A tyrosine on the N-terminal strand of gamma-glutamylcyclotransferase from a Rhodobacterales bacterium offers a binder both an aromatic ring and backbone groups for strand pairing. It sits in the site addressed here by a 77-residue minibinder.

Target: MKNNTYTFYFAYGSNMNQEQMEYRCLNSRPLGKVSLLGYRFIINSRGVATIIPHNYSTVNGVLWLINLKHELTLDYFEGVKKKIYFKKYCYITYLNQRVLSLVYIAFNKVIGNPRKGYLEKVIDGAKSFNAKKKWINELKNWQK

Starting binder: MNEDEIIDLVLRLILEVLSNNNDDDDDDDGAVVGVFDDDGSRLFFVVIRGGRITIYTFDNIEELRKTIKEYFKKKKE

A model of the two together, with the target as the first chain:
């Protein structure tokens, strides 16, 4: 008997960038563009992306299928042990079904400006998954 | 079947099971799927718990049967 464990992972920030995700999580599987309802995308005061609850708002991102090793690696990069981001499970609609998905959310909810080069990585990732032009323009508005 | 083909099959089966569930209690835990390949090369047992999908593969049906029995025995306790 052999086993493998997987989870759905919703990425809305720099982990939409396929080169970065390949580096961090070799052989993770992108499932395509998806949306998270009831949240709003922000750049926080540390210059990185997070989401905050907000009625009538939607965050667009990418759903990944990741294994347990990938999740441990992401926990490290997201600084979960250092309380930079925390883990939450949210329902994401994928192929007309609600699937329970891992989401990383920053403790820092103070709005700020993006770090140099960060937002370009987010936008490049979103474009590579054919994100809607309206969403790309919303992301670009954070650049000022 | 290779690992990617197994994952694709399991994803499809999970989505089909979820589409047939009309219960709104949001308890997705403990879903169990047993799958046989037509050529008998691979046997699967899939557990969904707490947002995690565990795929067990077996070389023979006796191992599969034993694992399913142990899983449901533990769940009763």
């Amino acid at each position: 008997m052999k086993n493998n464990t997987y989870t759905f992972y919703f990425a809305y920030g720099s982990n939409m960038n396929q080169e970065q995700m390949e580096y961090r999580c070799l052989n993770s599987r992108p499932l395509g563009k998806v949306s998270l309802l009831g949240y709003r995308f922000i750049i926080n005061s540390r210059g990185v992306a997070t989401i905050i609850p907000h009625n009538y708002s939607t965050v667009n991102g990418v759903l990944w299928l990741i294994n347990l090793k990938h999740e441990l690696t992401l926990d490290y990069f997201e600084g979960v042990k250092k309380k930079i981001y925390f883990k939450k499970y949210c329902y994401i609609t994928y192929l007309n079904q609600r699937v329970l998905s891992l989401v990383y959310i920053a403790f820092n909810k103070v709005i700020g400006n993006p770090r140099k080069g960060y937002l370009e990585k987010v936008i490049d990732g979103a474009k590579s998954f054919n994100a809607k032009k309206k969403w790309i323009n919303e992301l670009k508005n954070w650049q000022k | 079947m290779n690992e990617d083909e197994i994952i694709d099959l399991v994803l499809r089966l999970i989505l089909e099971v979820l589409s047939n569930n009309n219960d709104d209690d949001d308890d997705d835990d403990g879903a169990v799927v047993g799958v046989f390949d037509d050529d008998g090369s691979r046997l699967f047992f899939v557990v969904i718990r707490g947002g995690r999908i565990t795929i067990y593969t077996f070389d023979n049906i006796e191992e599969l049967r034993k694992t399913i029995k142990e899983y449901f025995k533990k769940k009763k306790e």

All structures and outcomes here come from computed models of the interface, not from measurements of affinity.

Initially, the binder's third strand pairs with target Lys2, Asn4 and Tyr6, while its first helix lies over target Tyr6, Phe8 and Leu65. Mutations are always in the binder, and each design is compared with the parent, the best design up to that point.

## Design 1

Leu11Met + Gly51Gln + Ile53Glu is predicted to impair binding severely, leaving no reliable model of the complex. In the parent, Leu11 and Ile53 both lie against target Phe8, and the Gly51 backbone hydrogen-bonds to target Thr7. A carboxylate beside Phe8 is plausibly costly, but the three effects cannot be separated.

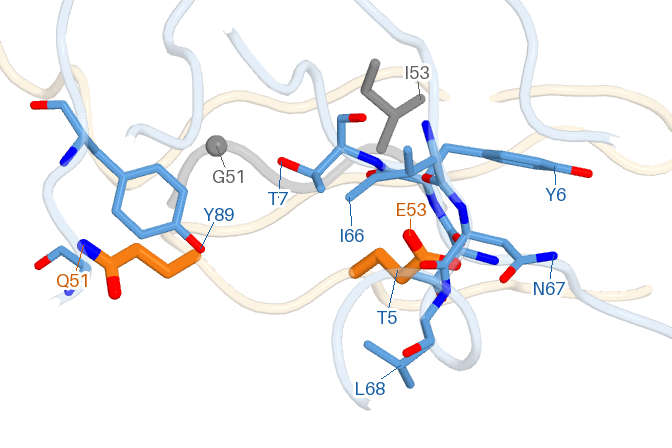
Gly51Gln and Ile53Glu overlaid on the parent's pose near target Tyr6, Thr7 and Tyr89, with old side chains gray, new ones orange and target residues blue. The close-ups each come from a single predicted structure, whose polar contacts are dashed; the discussion ignores those that don't recur across predictions.

## Design 2

Ile55Leu leaves predicted binding about the same and is not retained. Leucine preserves the backbone hydrogen bonding to target Asn4. Both this position and binder Ile7 lose contact with target Tyr6, apparently at little cost.

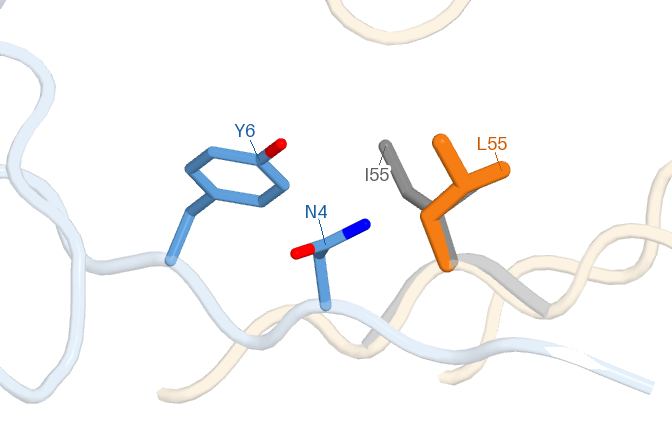
Ile55Leu beside target Asn4 and Tyr6.

## Design 3

With Arg52Pro, the modelled interaction gets far weaker, and no dependable pose is found. Arg52 had rested against target Thr5 and Leu68 and formed a salt bridge with Glu71. Proline removes that side chain and, lacking an amide hydrogen, probably distorts the pairing strand too.

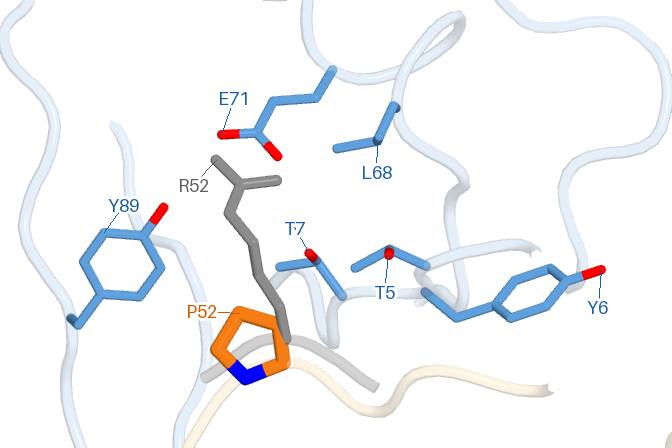
Arg52Pro with target Thr5, Leu68 and Glu71.

## Design 4

Ser19Lys + Ile53Thr + Ile55Thr is expected to reduce affinity greatly, and the binder cannot be placed with confidence. Ser19 had hydrogen-bonded to target Gln97, while the isoleucines covered target Phe8 and Tyr6. Threonine suits a strand but is smaller and more polar, so poorer cover of these rings is a possible cause.

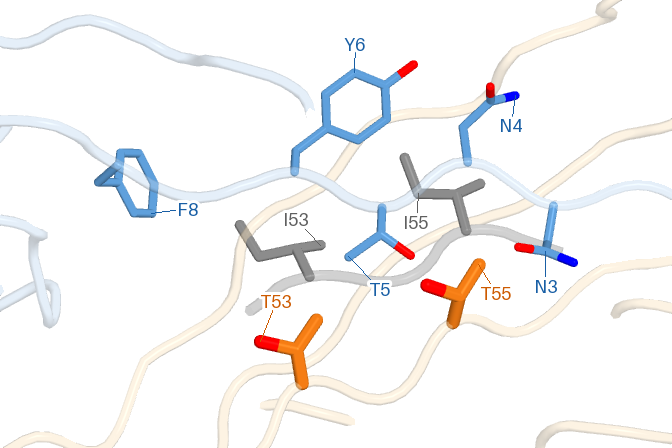
Ile53Thr and Ile55Thr overlaid on the parent's pose near target Asn4, Tyr6 and Phe8.

## Design 5

Ile68Val is predicted to improve binding, and this design becomes the parent. Neither side chain, in the second helix, makes lasting contact with the target. Elsewhere, binder Leu11 now reaches target Leu31 and binder Glu63 reaches target Met1, suggesting an indirect adjustment in how the binder sits.

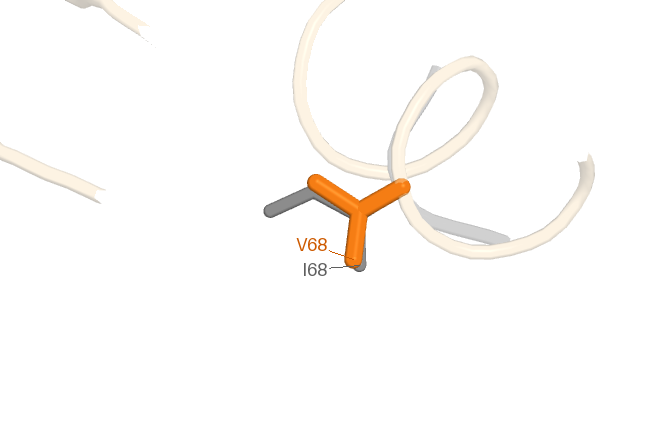
Ile68Val, with no target residue close enough to be drawn.

## Design 6

Asp8Trp + Tyr56Lys + Phe58Trp makes the modelled interaction much weaker, with no trustworthy complex. In the parent, Asp8 forms a salt bridge with target Arg29, Tyr56 lies against target Met1 and Asn3, and Phe58 also meets Met1. Either the lost charge pair or the reshaped surface around Met1 could be responsible.

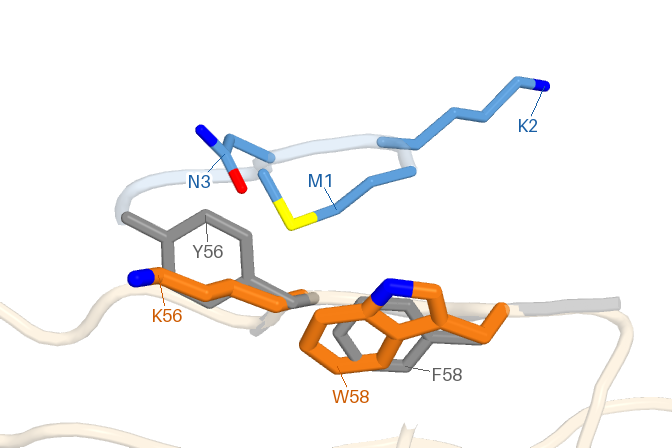
Tyr56Lys and Phe58Trp near target Met1, Lys2 and Asn3.

## Design 7

Ile6Lys + Gly51Ala + Ile55Leu is expected to enhance affinity, and all three are carried forward. Ala51, in the loop before the third strand, keeps the backbone hydrogen bond to target Thr7 and adds contact with Tyr89 and Leu100. Lys6 only grazes target Asn4 and Tyr6, and binder Val10 now meets Tyr6. Since Leu55 alone was neutral, the alanine methyl is a plausible contributor, though it is not tested separately.

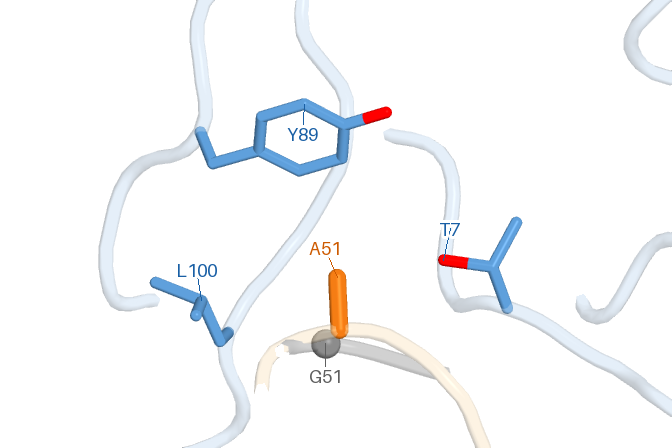
Gly51Ala with target Thr7, Tyr89 and Leu100.

## Design 8

Asp25Glu + Glu63Met has little effect on predicted binding, so the parent stands. Position 25 has no persistent target contact with either acid. Met63 gives up the glutamate's hydrogen bond to the target Met1 backbone and only brushes that residue, while binder Ile7 gains contact with target Leu65.

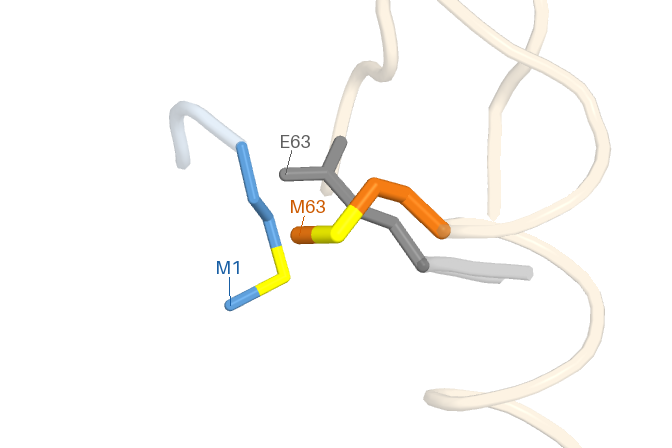
Glu63Met beside target Met1.

## Design 9

The modelled interaction is essentially unchanged by Ser19Thr, which is not kept. Threonine hydrogen-bonds to target Gln97, which the parent's serine only skims. Such a bond at the interface edge may gain little over bonding to water.

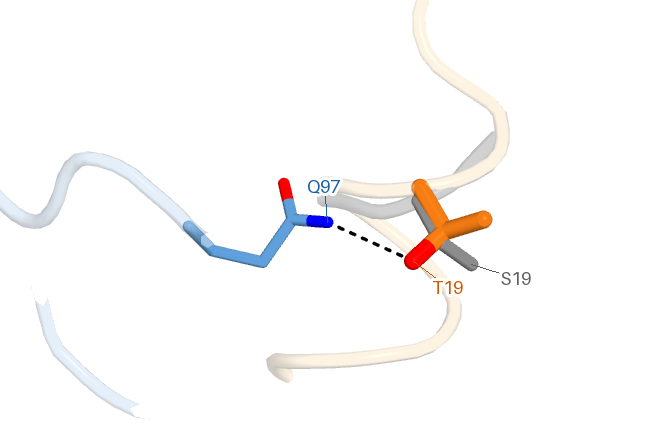
Ser19Thr beside target Gln97.

## Design 10

Glu3Pro + Val10Pro + Phe58Gly is predicted to impair binding and is discarded. Neither proline holds a target contact, whereas Val10 had rested on target Tyr6, and Gly58 keeps little of the phenylalanine's contact with target Met1. Binder Asp4 also loses its salt bridge and backbone hydrogen bond to target Arg29. Proline may disturb the first helix, particularly at position 10.

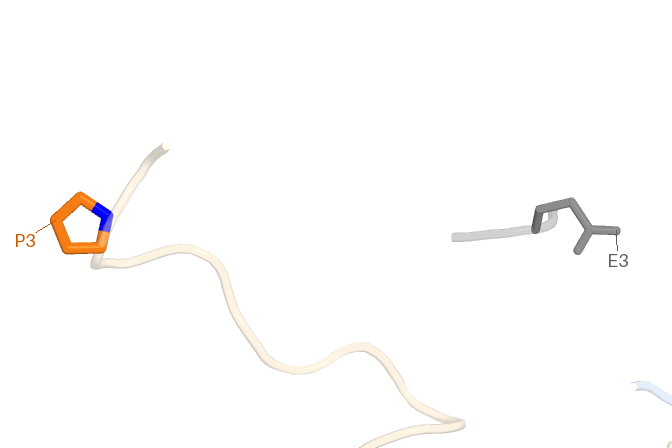
Glu3Pro, with the old binder overlaid on the new pose and no target residue close enough to be drawn.

## Design 11

With Leu55Lys, the modelled interaction gets weaker, so leucine stays. Backbone pairing with target Asn4 survives. Binder Ile7 loses contact with target Tyr6, but that happened without penalty in design 2, so the contacts do not explain the result. A charge may simply suit this position less than a hydrophobic side chain does.

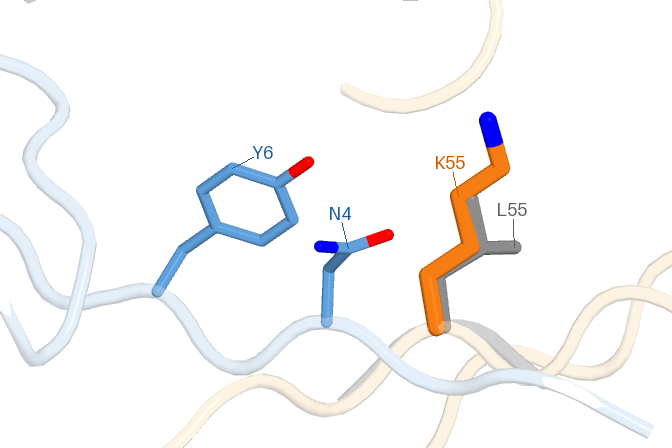
Leu55Lys near target Asn4 and Tyr6.

## Design 12

Glu63Met, now alone, leaves expected affinity about level and is not adopted. The hydrogen bond to the target Met1 backbone again gives way to a glancing contact, suggesting that this bond is dispensable.

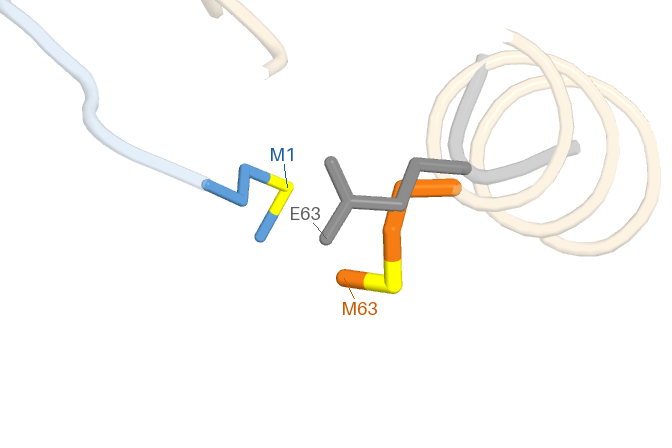
Glu63Met next to target Met1.

## Design 13

Ile7Val makes no clear difference to predicted binding, and isoleucine remains. Valine keeps the contacts with target Tyr6 and Arg29 and adds one with Leu65. Either branched hydrophobic residue appears adequate at this helix position.

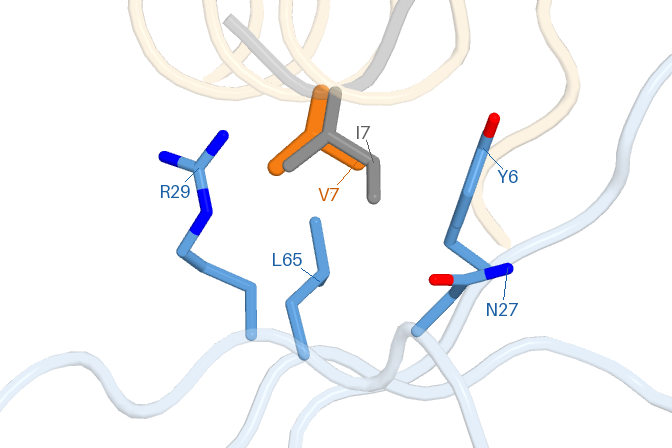
Ile7Val among target Tyr6, Arg29 and Leu65.

## Design 14

For Leu15Phe, the modelled interaction is about as strong as the parent's, and the mutation is dropped. Leucine contacts target Leu95, while the larger ring also reaches Tyr94 and Gln97. Broader coverage here brings no evident benefit.

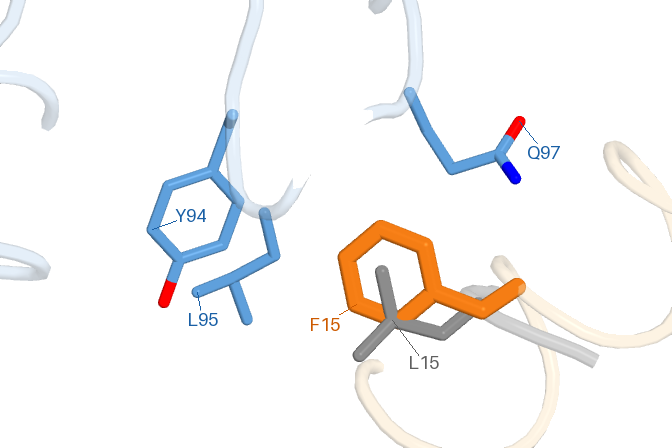
Leu15Phe with target Tyr94, Leu95 and Gln97.

## Design 15

Ala51Tyr + Thr57Asp is expected to reduce affinity and is not retained. Tyr51 still meets target Tyr89 and Leu100 but loses the backbone hydrogen bond to Thr7, which now bonds to binder Arg52. Asp57 stays paired with target Lys2, although binder Thr67 loses contact with target Met1. The bulky ring may displace the loop, but aspartate, a poor strand former, could also contribute.

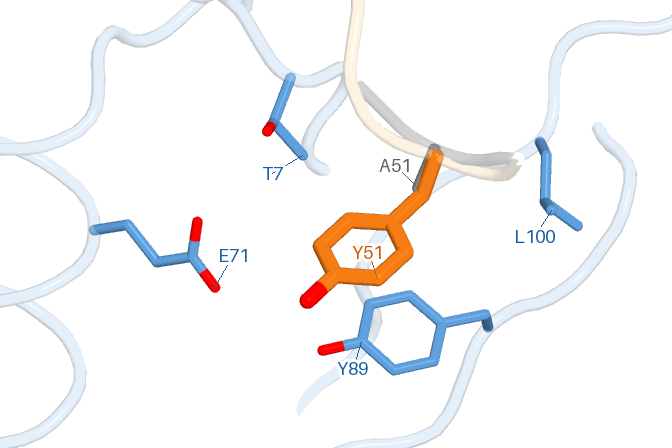
Ala51Tyr near target Thr7, Tyr89 and Leu100.

## Design 16

Leu18Lys + Thr57Glu strengthens the modelled interaction, giving a new parent. Lys18 keeps the leucine's contact with target Gln97 and adds a hydrogen bond to the Arg98 backbone, a natural role for a long side chain with a polar tip. Glu57 maintains backbone pairing with target Lys2, without a salt bridge, and binder Ile7 gains contact with target Leu65. Either mutation may carry the gain.

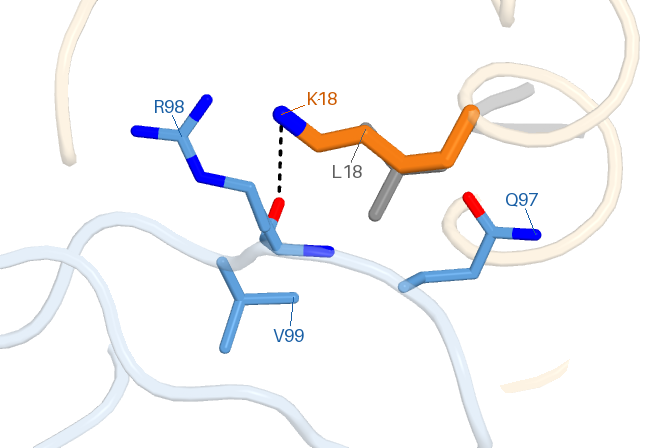
Leu18Lys with target Gln97, Arg98 and Val99.

## Design 17

Ile14Phe + Asp29Ile + Gly34Val is predicted to improve binding, and all three enter the parent. Phe14 preserves the contact with target Phe8 and extends to Val99. Binder Ala51 gains backbone pairing with Phe8, while binder Lys6, Ile7 and Leu15 lose some contacts. Positions 29 and 34 make no sustained target contact, though strand-favoring residues there might steady the binder's first strand. Better hydrophobic filling and a firmer fold are both possible explanations.

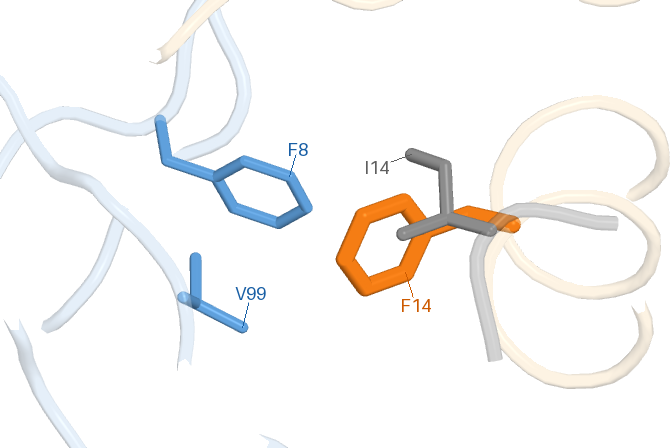
Ile14Phe beside target Phe8 and Val99.

## Design 18

Expected affinity hardly shifts with Asp4Ser + Ser19Glu + Lys73Glu, so the parent is unchanged. Ser4 replaces the salt bridge to target Arg29 with a hydrogen bond and keeps the backbone bond. Position 19 still only skims target Gln97, and position 73 remains off the interface. Hydrogen bonds from binder Lys18 to target Arg98 and from binder Ala51 to target Phe8 disappear without evident cost.

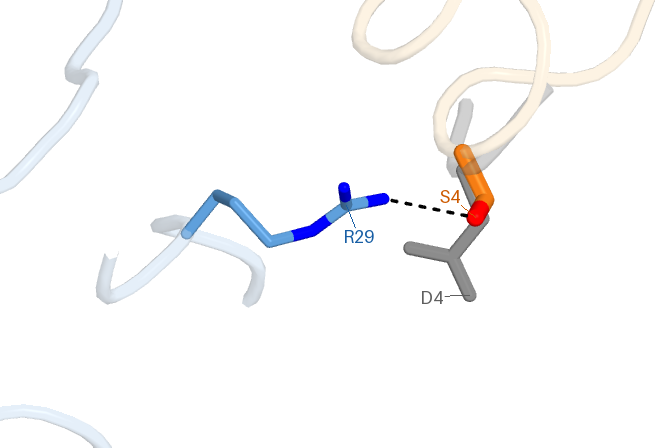
Asp4Ser beside target Arg29.

## Design 19

Under Leu11Ile + Ala51Leu + Glu57Lys, the modelled interaction gets far weaker, and no credible pose emerges. In the parent, Leu11 fits against target Phe8, Leu31 and Leu65, and Ala51 against target Tyr89, Leu100 and Ser101. Isoleucine may fit the first patch poorly, leucine may crowd the second, and Lys57 brings a like charge near target Lys2. None is tested alone.

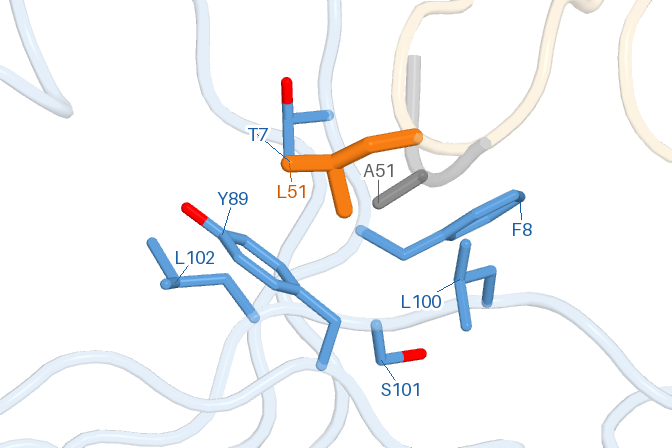
Ala51Leu near target Phe8, Tyr89, Leu100 and Ser101.

## What the predictions favor

Design 17 is the best overall, with a confidently modelled interface and much stronger predicted binding than the start. It carries Ile6Lys + Ile14Phe + Leu18Lys + Asp29Ile + Gly34Val + Gly51Ala + Ile55Leu + Thr57Glu + Ile68Val.

Final binder: MNEDEKIDLVLRLFLEVKSNNNDDDDDDIGAVVVVFDDDGSRLFFVVIRGARITLYEFDNIEELRKTVKEYFKKKKE

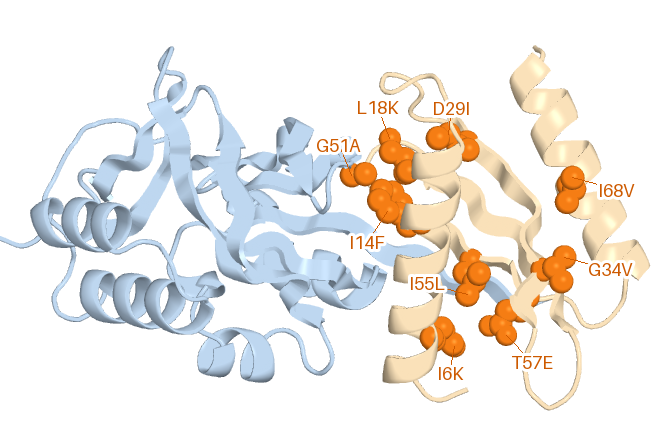
The final complex, with the target pale blue, the binder pale orange and side chains that differ from the start shown as orange spheres.

The predictions favor a binder that pairs its backbone at positions 51, 53, 55 and 57 with target Phe8, Tyr6, Asn4 and Lys2. Along this stretch, they favor a small residue such as alanine at 51, arginine at 52 facing target Glu71, and branched hydrophobic residues at 53 and 55. The best design also has glutamate at 57 and aromatic residues at 56 and 58 around target Met1.

On the first helix, the favored pattern is hydrophobic cover of target Tyr6 and Phe8, supplied by isoleucine or valine at 7, Val10, Leu11 and Phe14. Around it, Asp8 and an aspartate or serine at 4 engage target Arg29, and Lys18 reaches the target Arg98 backbone. Positions 15, 19 and 63 tolerate the substitutions tried.

The clearest mutations to avoid are proline at 52 and lysine at 55, each predicted to impair binding on its own. Bulky residues at 51, polar residues at 53, prolines in the first helix and loss of the aromatics at 56 and 58 also look unfavorable, although that evidence comes only from combined mutations.